Interviewer: The target is a YbaY family lipoprotein from Alphaproteobacteria: MTMTRKTLLAGLLATGVAACIGQAQAQAQTQGPGRSGLDGGRLTGTVAYRERIALPRDAVIEISLVDVARQDAPARRIARTRIVSRGRQPPIPFVLSYPSDRSRDGYAEYAVQARIESRGQLLFITDTRNALPPGGRIDLMLVRVDR

The starting nanobody is: EVQLLESGGGLVQAGDSLRLSCAASGRTLSRYIVGWFRQAPGKEREFVAAISWSGSRTYYADSVKGRFTISRDNAKNTVYLQMNSLKPEDTAIYYCAADYSRLGYLTVERDEYSYWGQGTQVTVSS

Here is the predicted structure of the unmutated complex.
């Protein structure tokens, strides 16, 4: 009883687990930042800024996933979510679900952008490039739009 | 905060040219991407052309490529749309739109532009 159970479990688990793990990691690596297509998924994280300015209750936080690979073409929006602040203050958590994507030219470069607007006025925006992270989590630091 | 005013529209014949202007006030356009959109009767507002804040990048809808040219003069705080070889299908209200710089990226999505002009009518008769 002891030898039969141990042998079967050890052999089956070792073979199956190693094969599945290798396949999943290879697929995740091929889905990495910005070379081929994108399998659907979820991006989570926070939006914040350094200024000690209260976020208006009606402020809208928009987070977008875009493809910016082509220099001679506009950024292509893959997904977007909008959050009304409703009294929350930074850091504000977000979830962005995104679909699978296939670049027309076989190349894509995915970036995450965020902006905050209130009453039609842009208040804060990401001003650095934020690549789509392989781990599915990113904390975005926005800068105040002045002038 | 940015106020946009289109001008230069009118009634023309097929094959004619027009130049639209989009003058900005309140803030300079030098930090903004600018796009032109149009809306024909019974249709949704559609993208026409866009230009990066420096002017180094431009993009055109397929329906106007080769006939329309977008340009900017930041000293005059103005963006232009030169429309050549006009067709009756170009009949629409033309809108100028602006959005704060996104690291130089352009967009064709109308909901990504924060500021809009009131529009100028272009009518192309056959």
């Amino acid at each position: 009883m002891t030898m039969t159970r141990k042998t079967l479990l050890a052999g089956l688990l070792a073979t199956g687990v190693a094969a599945c793990i290798g396949q999943a990691q290879a697929q995740a690596q091929t889905q990495g930042p910005g070379r081929s297509g994108l399998d659907g998924g979820r991006l989570t994280g926070t939006v914040a800024y350094r200024e000690r300015i209260a976020l208006p209750r009606d402020a809208v936080i928009e987070i977008s996933l875009v493809d910016v690979a082509r220099q001679d073409a506009p950024a292509r929006r893959i997904a977007r979510t909008r959050i009304v602040s409703r009294g929350r203050q930074p850091p504000i958590p977000f979830v962005l679900s995104y679909p699978s994507d296939r670049s027309r030219d076989g190349y894509a470069e995915y970036a995450v952008q965020a902006r905050i607007e209130s009453r039609g006025q842009l208040l804060f925006i990401t001003d650095t490039r934020n690549a789509l992270p392989p781990g599915g989590r990113i904390d975005l630091m926005l800068v105040r739009v002045d002038r | 905060e940015v106020q946009l005013l289109e001008s230069g529209g009118g009634l023309v014949q097929a094959g004619d040219s027009l130049r639209l202007s989009c003058a900005a006030s309140g803030r300079t356009l030098s930090r903004y991407i600018v796009g032109w959109f149009r809306q024909a009767p019974g249709k949704e507002r559609e993208f026409v052309a866009a230009i990066s804040w420096s002017g180094s990048r431009t993009y055109y809808a397929d329906s106007v490529k080769g006939r329309f040219t977008i340009s900017r003069d930041n000293a005059k705080n103005t963006v232009y749309l030169q429309m050549n070889s006009l067709k009756p299908e170009d009949t629409a209200i033309y809108y100028c739109a602006a959005d704060y710089s996104r690291l130089g990226y352009l967009t064709v999505e109308r909901d990504e532009y924060s500021y809009w002009g009131q529009g100028t009518q272009v009518t192309v008769s056959s």

With each chain numbered sequentially, where do they meet?

Designer: The binder's CDR3 covers target strands bearing Arg77, Arg80, Arg115, Leu122 and Ile125. CDR2 meets the target's loop from Gln71 to Pro74, and CDR1 reaches its C-terminus. Every structure and outcome here is a computed estimate, not a measurement.

Interviewer: What happens with arginine 57 to proline and valine 108 to isoleucine in the binder?

Designer: Arg57 hydrogen-bonds to target Gln71, and Val108 rests against target Pro74. Predicted affinity is about unchanged, so the starting design remains the incumbent, our best so far. The mutant's placement is too uncertain to explain why.

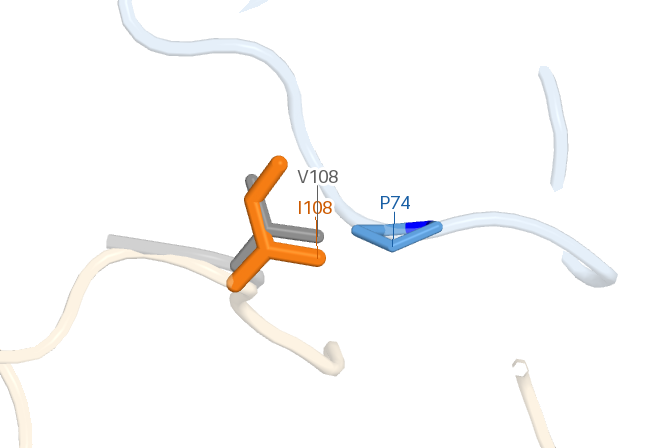
Valine 108 to isoleucine beside target Pro74, with the old side chain gray, the new orange and target residues blue. In every panel, a dashed line is a polar contact in that particular model; the text follows the consensus of the predictions, so the two can differ.

Interviewer: And tryptophan 53 to leucine with serine 114 to asparagine?

Designer: Trp53 has no stable contact, while Ser114 hydrogen-bonds to target Arg115. The mutant is a better predicted binder and becomes the incumbent. Asn114 bonds to target Glu117, and binder Tyr100 and Glu112 gain backbone hydrogen bonds with target Arg115. The longer amide may suit this polar patch, though either mutation could be responsible.

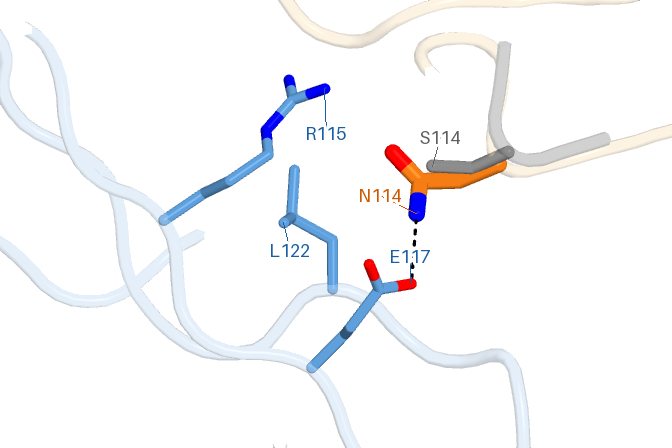
Serine 114 to asparagine, with target Arg115, Glu117 and Leu122.

Interviewer: What about aspartate 111 to tyrosine?

Designer: Asp111 forms salt bridges with target Arg77 and Arg80. Predicted affinity decreases sharply. No reliable pose emerges, but a bulky neutral ring probably cannot replace a carboxylate between arginines.

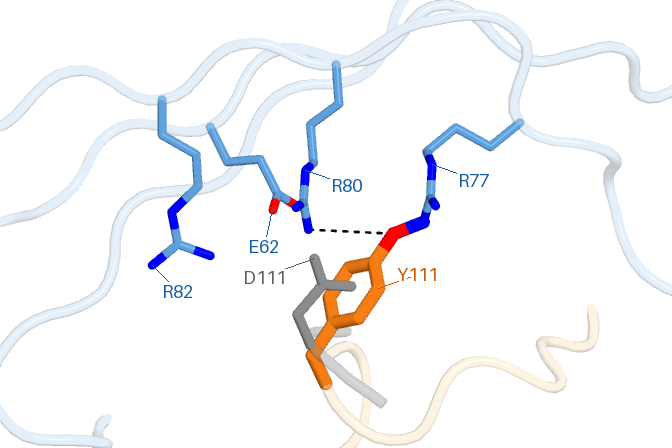
Aspartate 111 to tyrosine, with target Glu62, Arg77, Arg80 and Arg82.

Interviewer: Tyrosine 59 to proline, plus tyrosine 115 to arginine?

Designer: Tyr59 lies against target Ala73 and Pro74, while binder Tyr115 grazes target Gly120 through Leu122. The pair is predicted to be very harmful, leaving the binding mode unresolved. Lost aromatic packing or added positive charge near a basic surface could contribute.

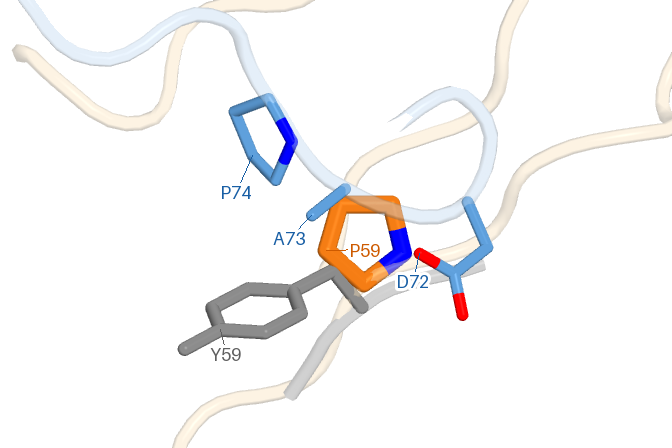
Tyrosine 59 to proline, with target Asp72, Ala73 and Pro74.

Interviewer: How about tyrosine 105 to phenylalanine, glutamate 109 to glutamine and aspartate 111 to alanine?

Designer: Tyr105 touches target Val68 and hydrogen-bonds to target Arg129. Both acids pair with target Arg77, and Asp111 also with target Arg80. This is a much poorer predicted binder, with no dependable placement. Removing both charges is a plausible cause, though the missing hydroxyl may matter too.

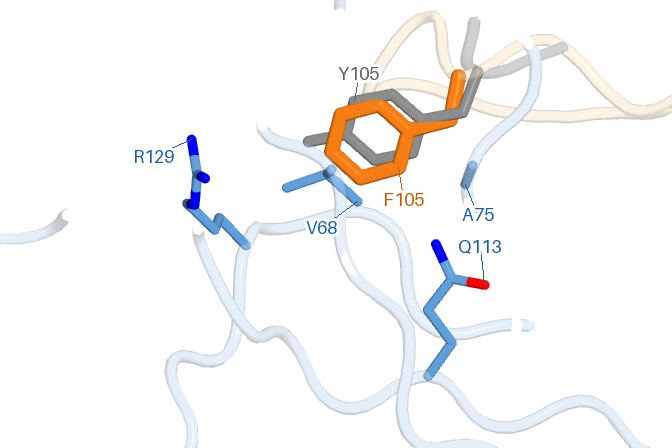
Tyrosine 105 to phenylalanine, with target Val68 and Arg129.

Interviewer: Arginine 27 to valine with threonine 107 to isoleucine?

Designer: Arg27 lies along target Arg147 and bonds to its backbone, while Thr107 brushes target Pro74. These mutations are expected to hurt. Ile107 remains peripheral, Val27 loses contact, and binder Glu109 loses its bridge to target Arg77. Valine may be too short to hold the target's tail.

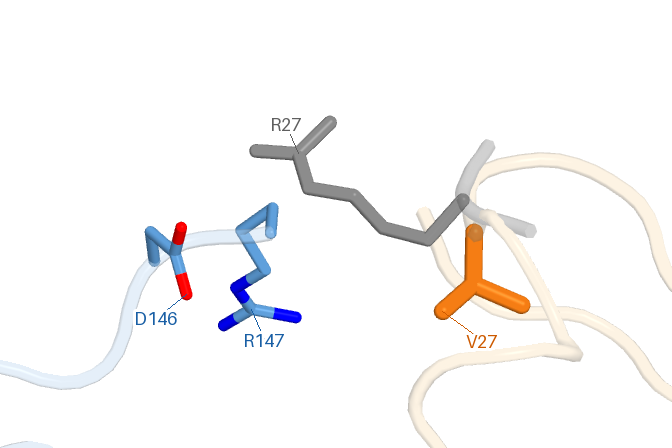
Arginine 27 to valine, with target Asp146 and Arg147.

Interviewer: What of valine 108 to glycine and glutamate 112 to aspartate?

Designer: Val108 contacts target Pro74. Glu112 pairs with target Arg77 and has a backbone hydrogen bond with target Arg115. Predicted affinity decreases greatly, and the new contacts are uncertain. Glycine may loosen the loop, and the shorter acid may fall short of its partner.

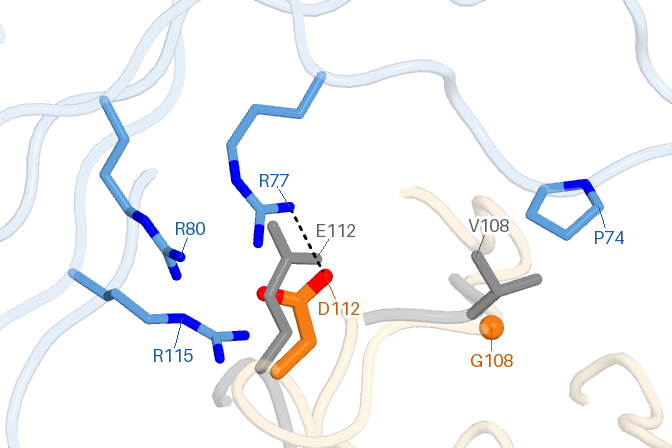
Glutamate 112 to aspartate and valine 108 to glycine, with target Pro74, Arg77 and Arg115.

Interviewer: And arginine 57 to tyrosine, tyrosine 59 to tryptophan and glutamate 112 to arginine?

Designer: On the target, Arg57 contacts Gln71, Tyr59 covers Ala73 and Pro74, and Glu112 engages Arg77 and Arg115. Predicted affinity increases, making this the incumbent. Tyr57 bonds to target Gln71 and extends its packing to target Asp72, while Trp59 covers the same residues as before. Arg112 keeps the backbone bond, pairs with target Glu62 and hydrogen-bonds to target Ser64, despite the like charge of target Arg115 nearby. Broader aromatic packing or the new salt bridge could explain the gain.

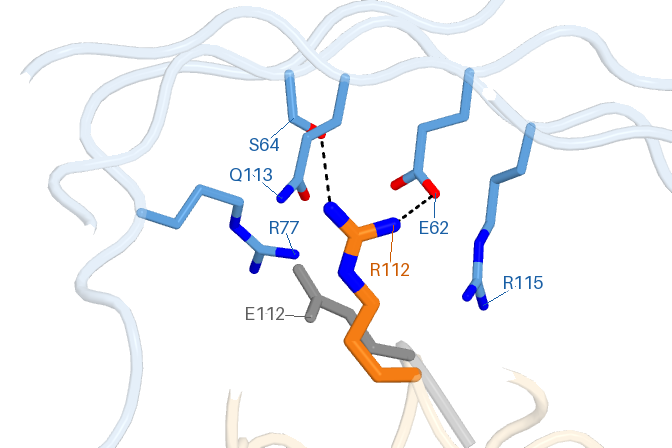
Glutamate 112 to arginine, with target Glu62, Ser64, Arg77 and Arg115.

Interviewer: Arginine 102 to proline, glutamate 109 to valine and arginine 112 to asparagine?

Designer: All three form salt bridges: Arg102 with target Asp127 and Asp146, Glu109 with target Arg77, and Arg112 with target Glu62. The combination is predicted to be harmless but no improvement, so the incumbent stays. Pro102 nestles against target Ile125 and Asp127, Val109 skims target Arg77, and Asn112 keeps the backbone bond. Proline's packing or rigidity might offset the lost bridges.

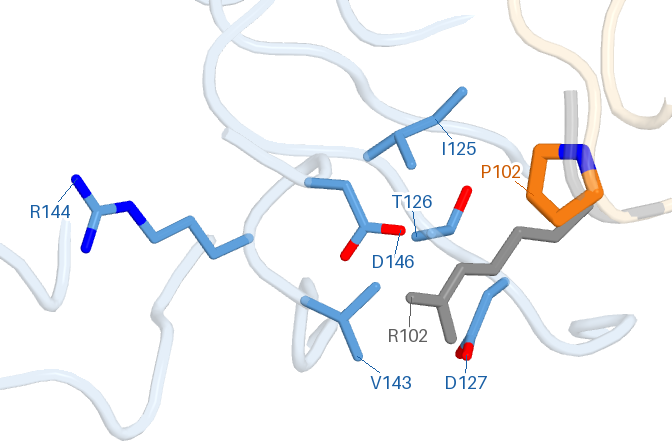
Arginine 102 to proline, with target Ile125, Asp127 and Asp146.

Interviewer: What does leucine 106 to arginine do?

Designer: Leu106 sits against target Ala73 and pairs backbone to backbone with target Ala75. The mutation is expected to hurt badly. No trustworthy pose results, but a long cation probably fits poorly against these small nonpolar residues.

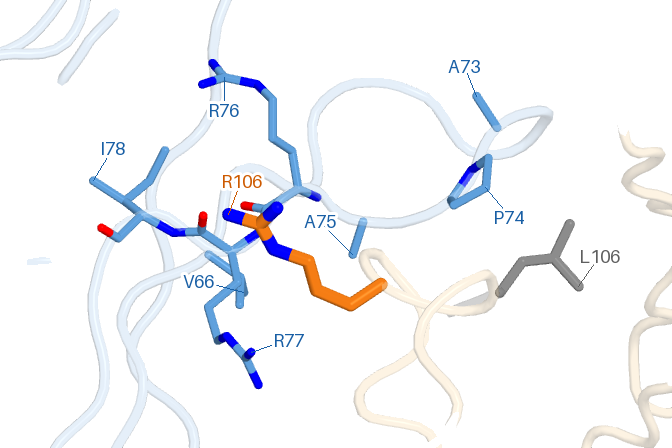
Leucine 106 to arginine, overlaid on the incumbent's pose, with target Ala73, Ala75 and Arg77.

Interviewer: And leucine 106 to glycine with tyrosine 115 to proline?

Designer: Leu106 has those same contacts, and Tyr115 lightly meets target Gln121 and Leu122. The mutant is a far poorer predicted binder whose position is unclear. Both mutations remove bulk and alter backbone preferences, so either might distort CDR3.

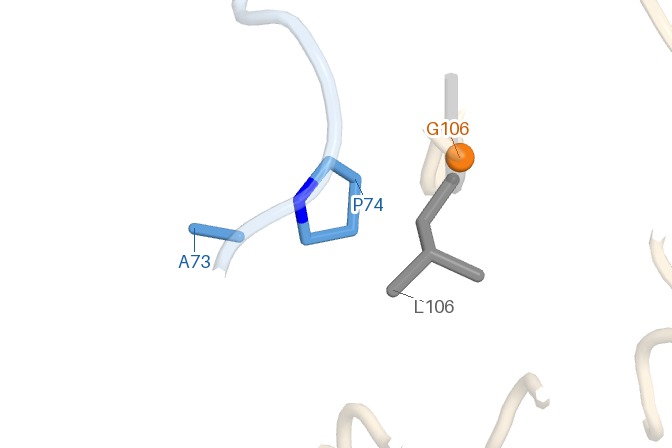
Leucine 106 to glycine, with target Ala73 and Pro74.

Interviewer: What about glutamate 109 to valine alone?

Designer: Glu109 leans on target Arg77 in a salt bridge. Predicted affinity decreases steeply, with no settled pose. Losing the bridge probably matters, yet this mutation is tolerated alongside binder Pro102 and Asn112, so its cost appears to depend on the rest of the loop.

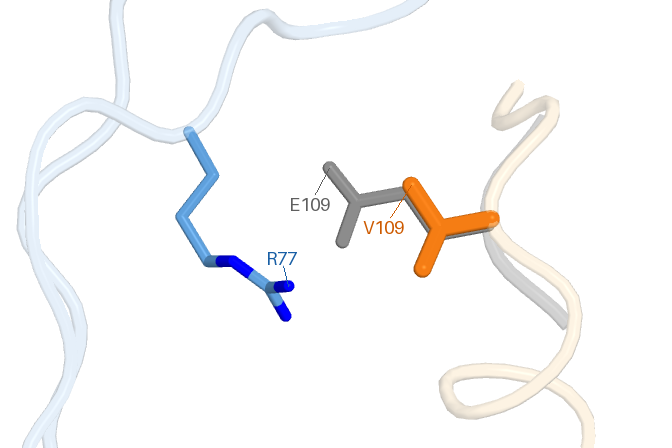
Glutamate 109 to valine, overlaid on the incumbent's pose, with target Arg77.

Interviewer: Arginine 27 to tryptophan, tyrosine 100 to serine and asparagine 114 to methionine?

Designer: On the target, Arg27 holds Arg147, Tyr100 covers Leu122, Ile125 and Val145, and Asn114 bonds to Arg115 and Glu117. The set is predicted to be severely harmful. Its contacts cannot be assigned, but serine would probably uncover the hydrophobic patch, and methionine lacks the amide's hydrogen bonding.

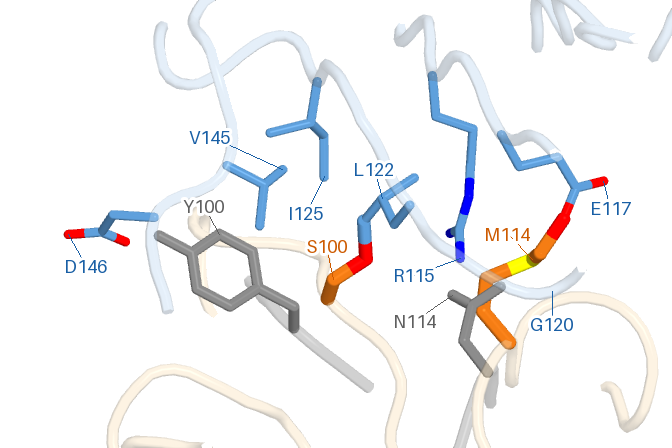
Asparagine 114 to methionine and tyrosine 100 to serine, with target Arg115, Glu117, Leu122 and Ile125.

Interviewer: How about tryptophan 59 to phenylalanine, aspartate 99 to tyrosine and leucine 103 to histidine?

Designer: Trp59 covers target Ala73 and Pro74, Asp99 pairs with target Arg115, and Leu103 meets target Asp127 and Thr128. Predicted affinity decreases greatly, and the arrangement is uncertain. The lost salt bridge is one candidate, inseparable here from the packing changes.

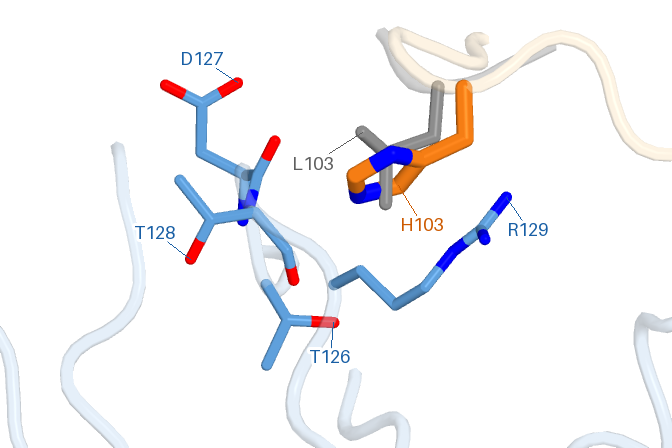
Leucine 103 to histidine, with target Asp127, Thr128 and Arg129.

Interviewer: And arginine 31 to aspartate?

Designer: Arg31 has no persistent target contact. The mutation is predicted to be helpful and joins the incumbent. Asp31 has no lasting partner either, and binder Asp111 loses its bridge to target Arg77, so contacts don't explain the gain. A more negative binder may suit this arginine-rich target.

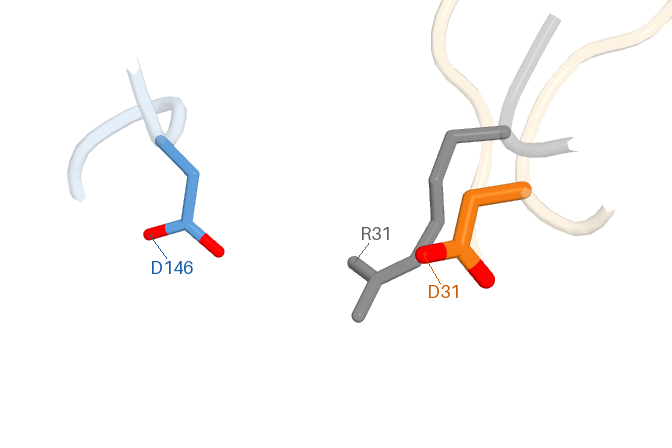
Arginine 31 to aspartate, with target Asp146.

Interviewer: Aspartate 111 to asparagine?

Designer: Asp111 now bridges target Arg80 and Arg82, close to target Glu62. The mutant is a poorer predicted binder. Asn111 only grazes target Arg80 and Glu117. Since its size is similar, charge is probably what matters.

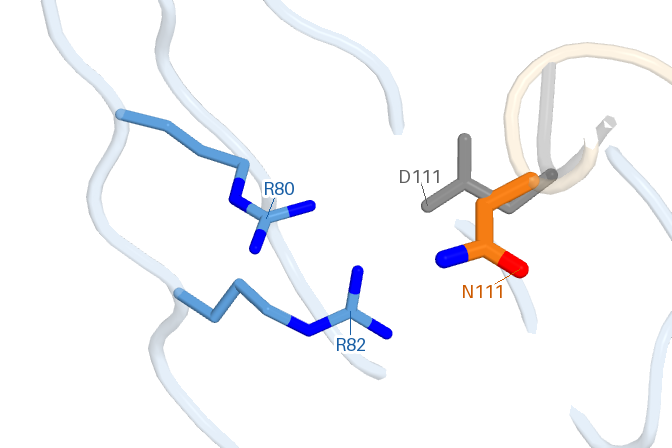
Aspartate 111 to asparagine, with target Arg80 and Arg82.

Interviewer: What of glycine 55 to alanine with glutamate 109 to aspartate?

Designer: Gly55 has no regular partner, while Glu109 pairs with target Arg77. Together the mutations are expected to hurt. Asp109 keeps the bridge and Ala55 gains no contact, leaving the cause unclear.

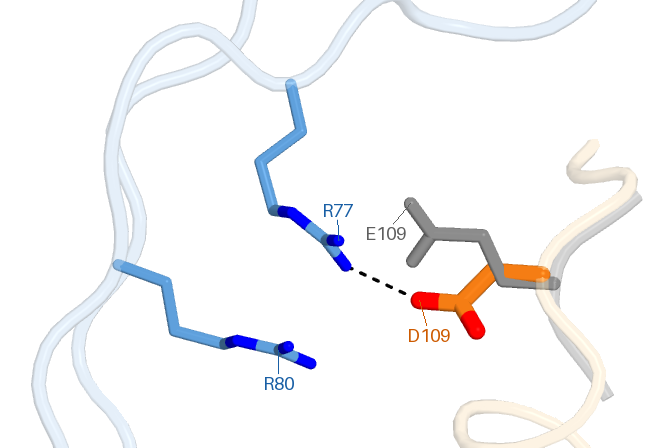
Glutamate 109 to aspartate, with target Arg77 and Arg80.

Interviewer: And serine 56 to glycine, tyrosine 57 to arginine and tryptophan 59 to tyrosine?

Designer: Ser56 makes no consistent contact, while the two aromatics cover target Gln71 through Pro74. Predicted affinity decreases sharply. Arg57 and Tyr59 still meet that loop, but packing against target Asp72 disappears, and binder Glu1 gains a hydrogen bond to target Gln121. This suggests the Tyr57 and Trp59 pair is valuable, although glycine's flexibility could also contribute.

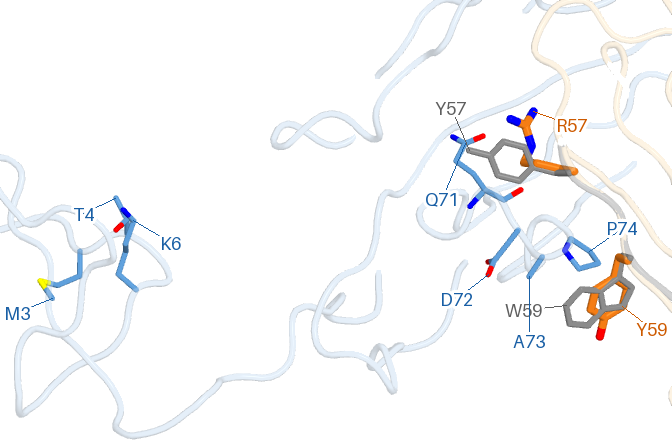
Tyrosine 57 to arginine and tryptophan 59 to tyrosine, with target Gln71 through Pro74.

Interviewer: Which design comes out best?

Designer: The incumbent carrying Asp31, Leu53, Tyr57, Trp59, Arg112 and Asn114: EVQLLESGGGLVQAGDSLRLSCAASGRTLSDYIVGWFRQAPGKEREFVAAISLSGSYTWYADSVKGRFTISRDNAKNTVYLQMNSLKPEDTAIYYCAADYSRLGYLTVERDRYNYWGQGTQVTVSS

It is a far better predicted binder than the start, with moderate confidence in the modelled interface.

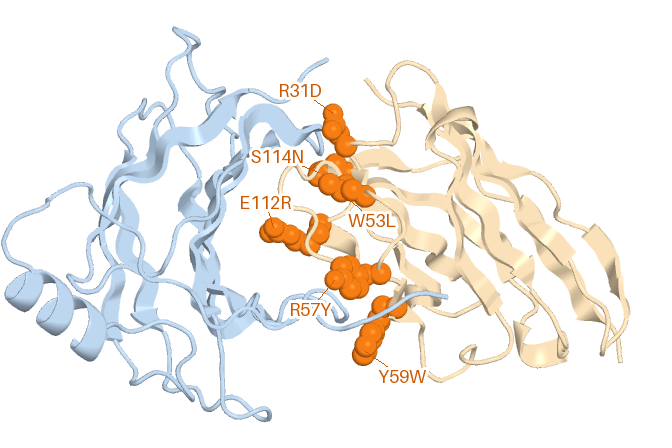
The final complex, with the target pale blue, the binder pale orange and the changed side chains as orange spheres.

Interviewer: So what does this target want from a binder?

Designer: The predictions favor acids facing its arginines: Asp111 for target Arg80 and Arg82, Glu109 for target Arg77 in this loop context and, less certainly, Asp99 for target Arg115. They also prefer aspartate to arginine at binder position 31.

They favor nonpolar packing from Tyr100 on target Leu122, Ile125 and Val145, and from Tyr57, Trp59, Leu106 and Val108 along the target's Gln71 to Ala75 loop. Hydrogen bonds complete the interface: Arg27 to target Arg147, Asn114 to target Arg115 and Glu117, and Arg112, in the final model, to target Gln113 and Arg115. Most of these preferences rest on combined mutations, so individual credit is tentative.

The predictions argue against neutralizing binder Asp111, putting valine alone at 109 or arginine at 106, and combinations that strip the packing side chains from CDR3.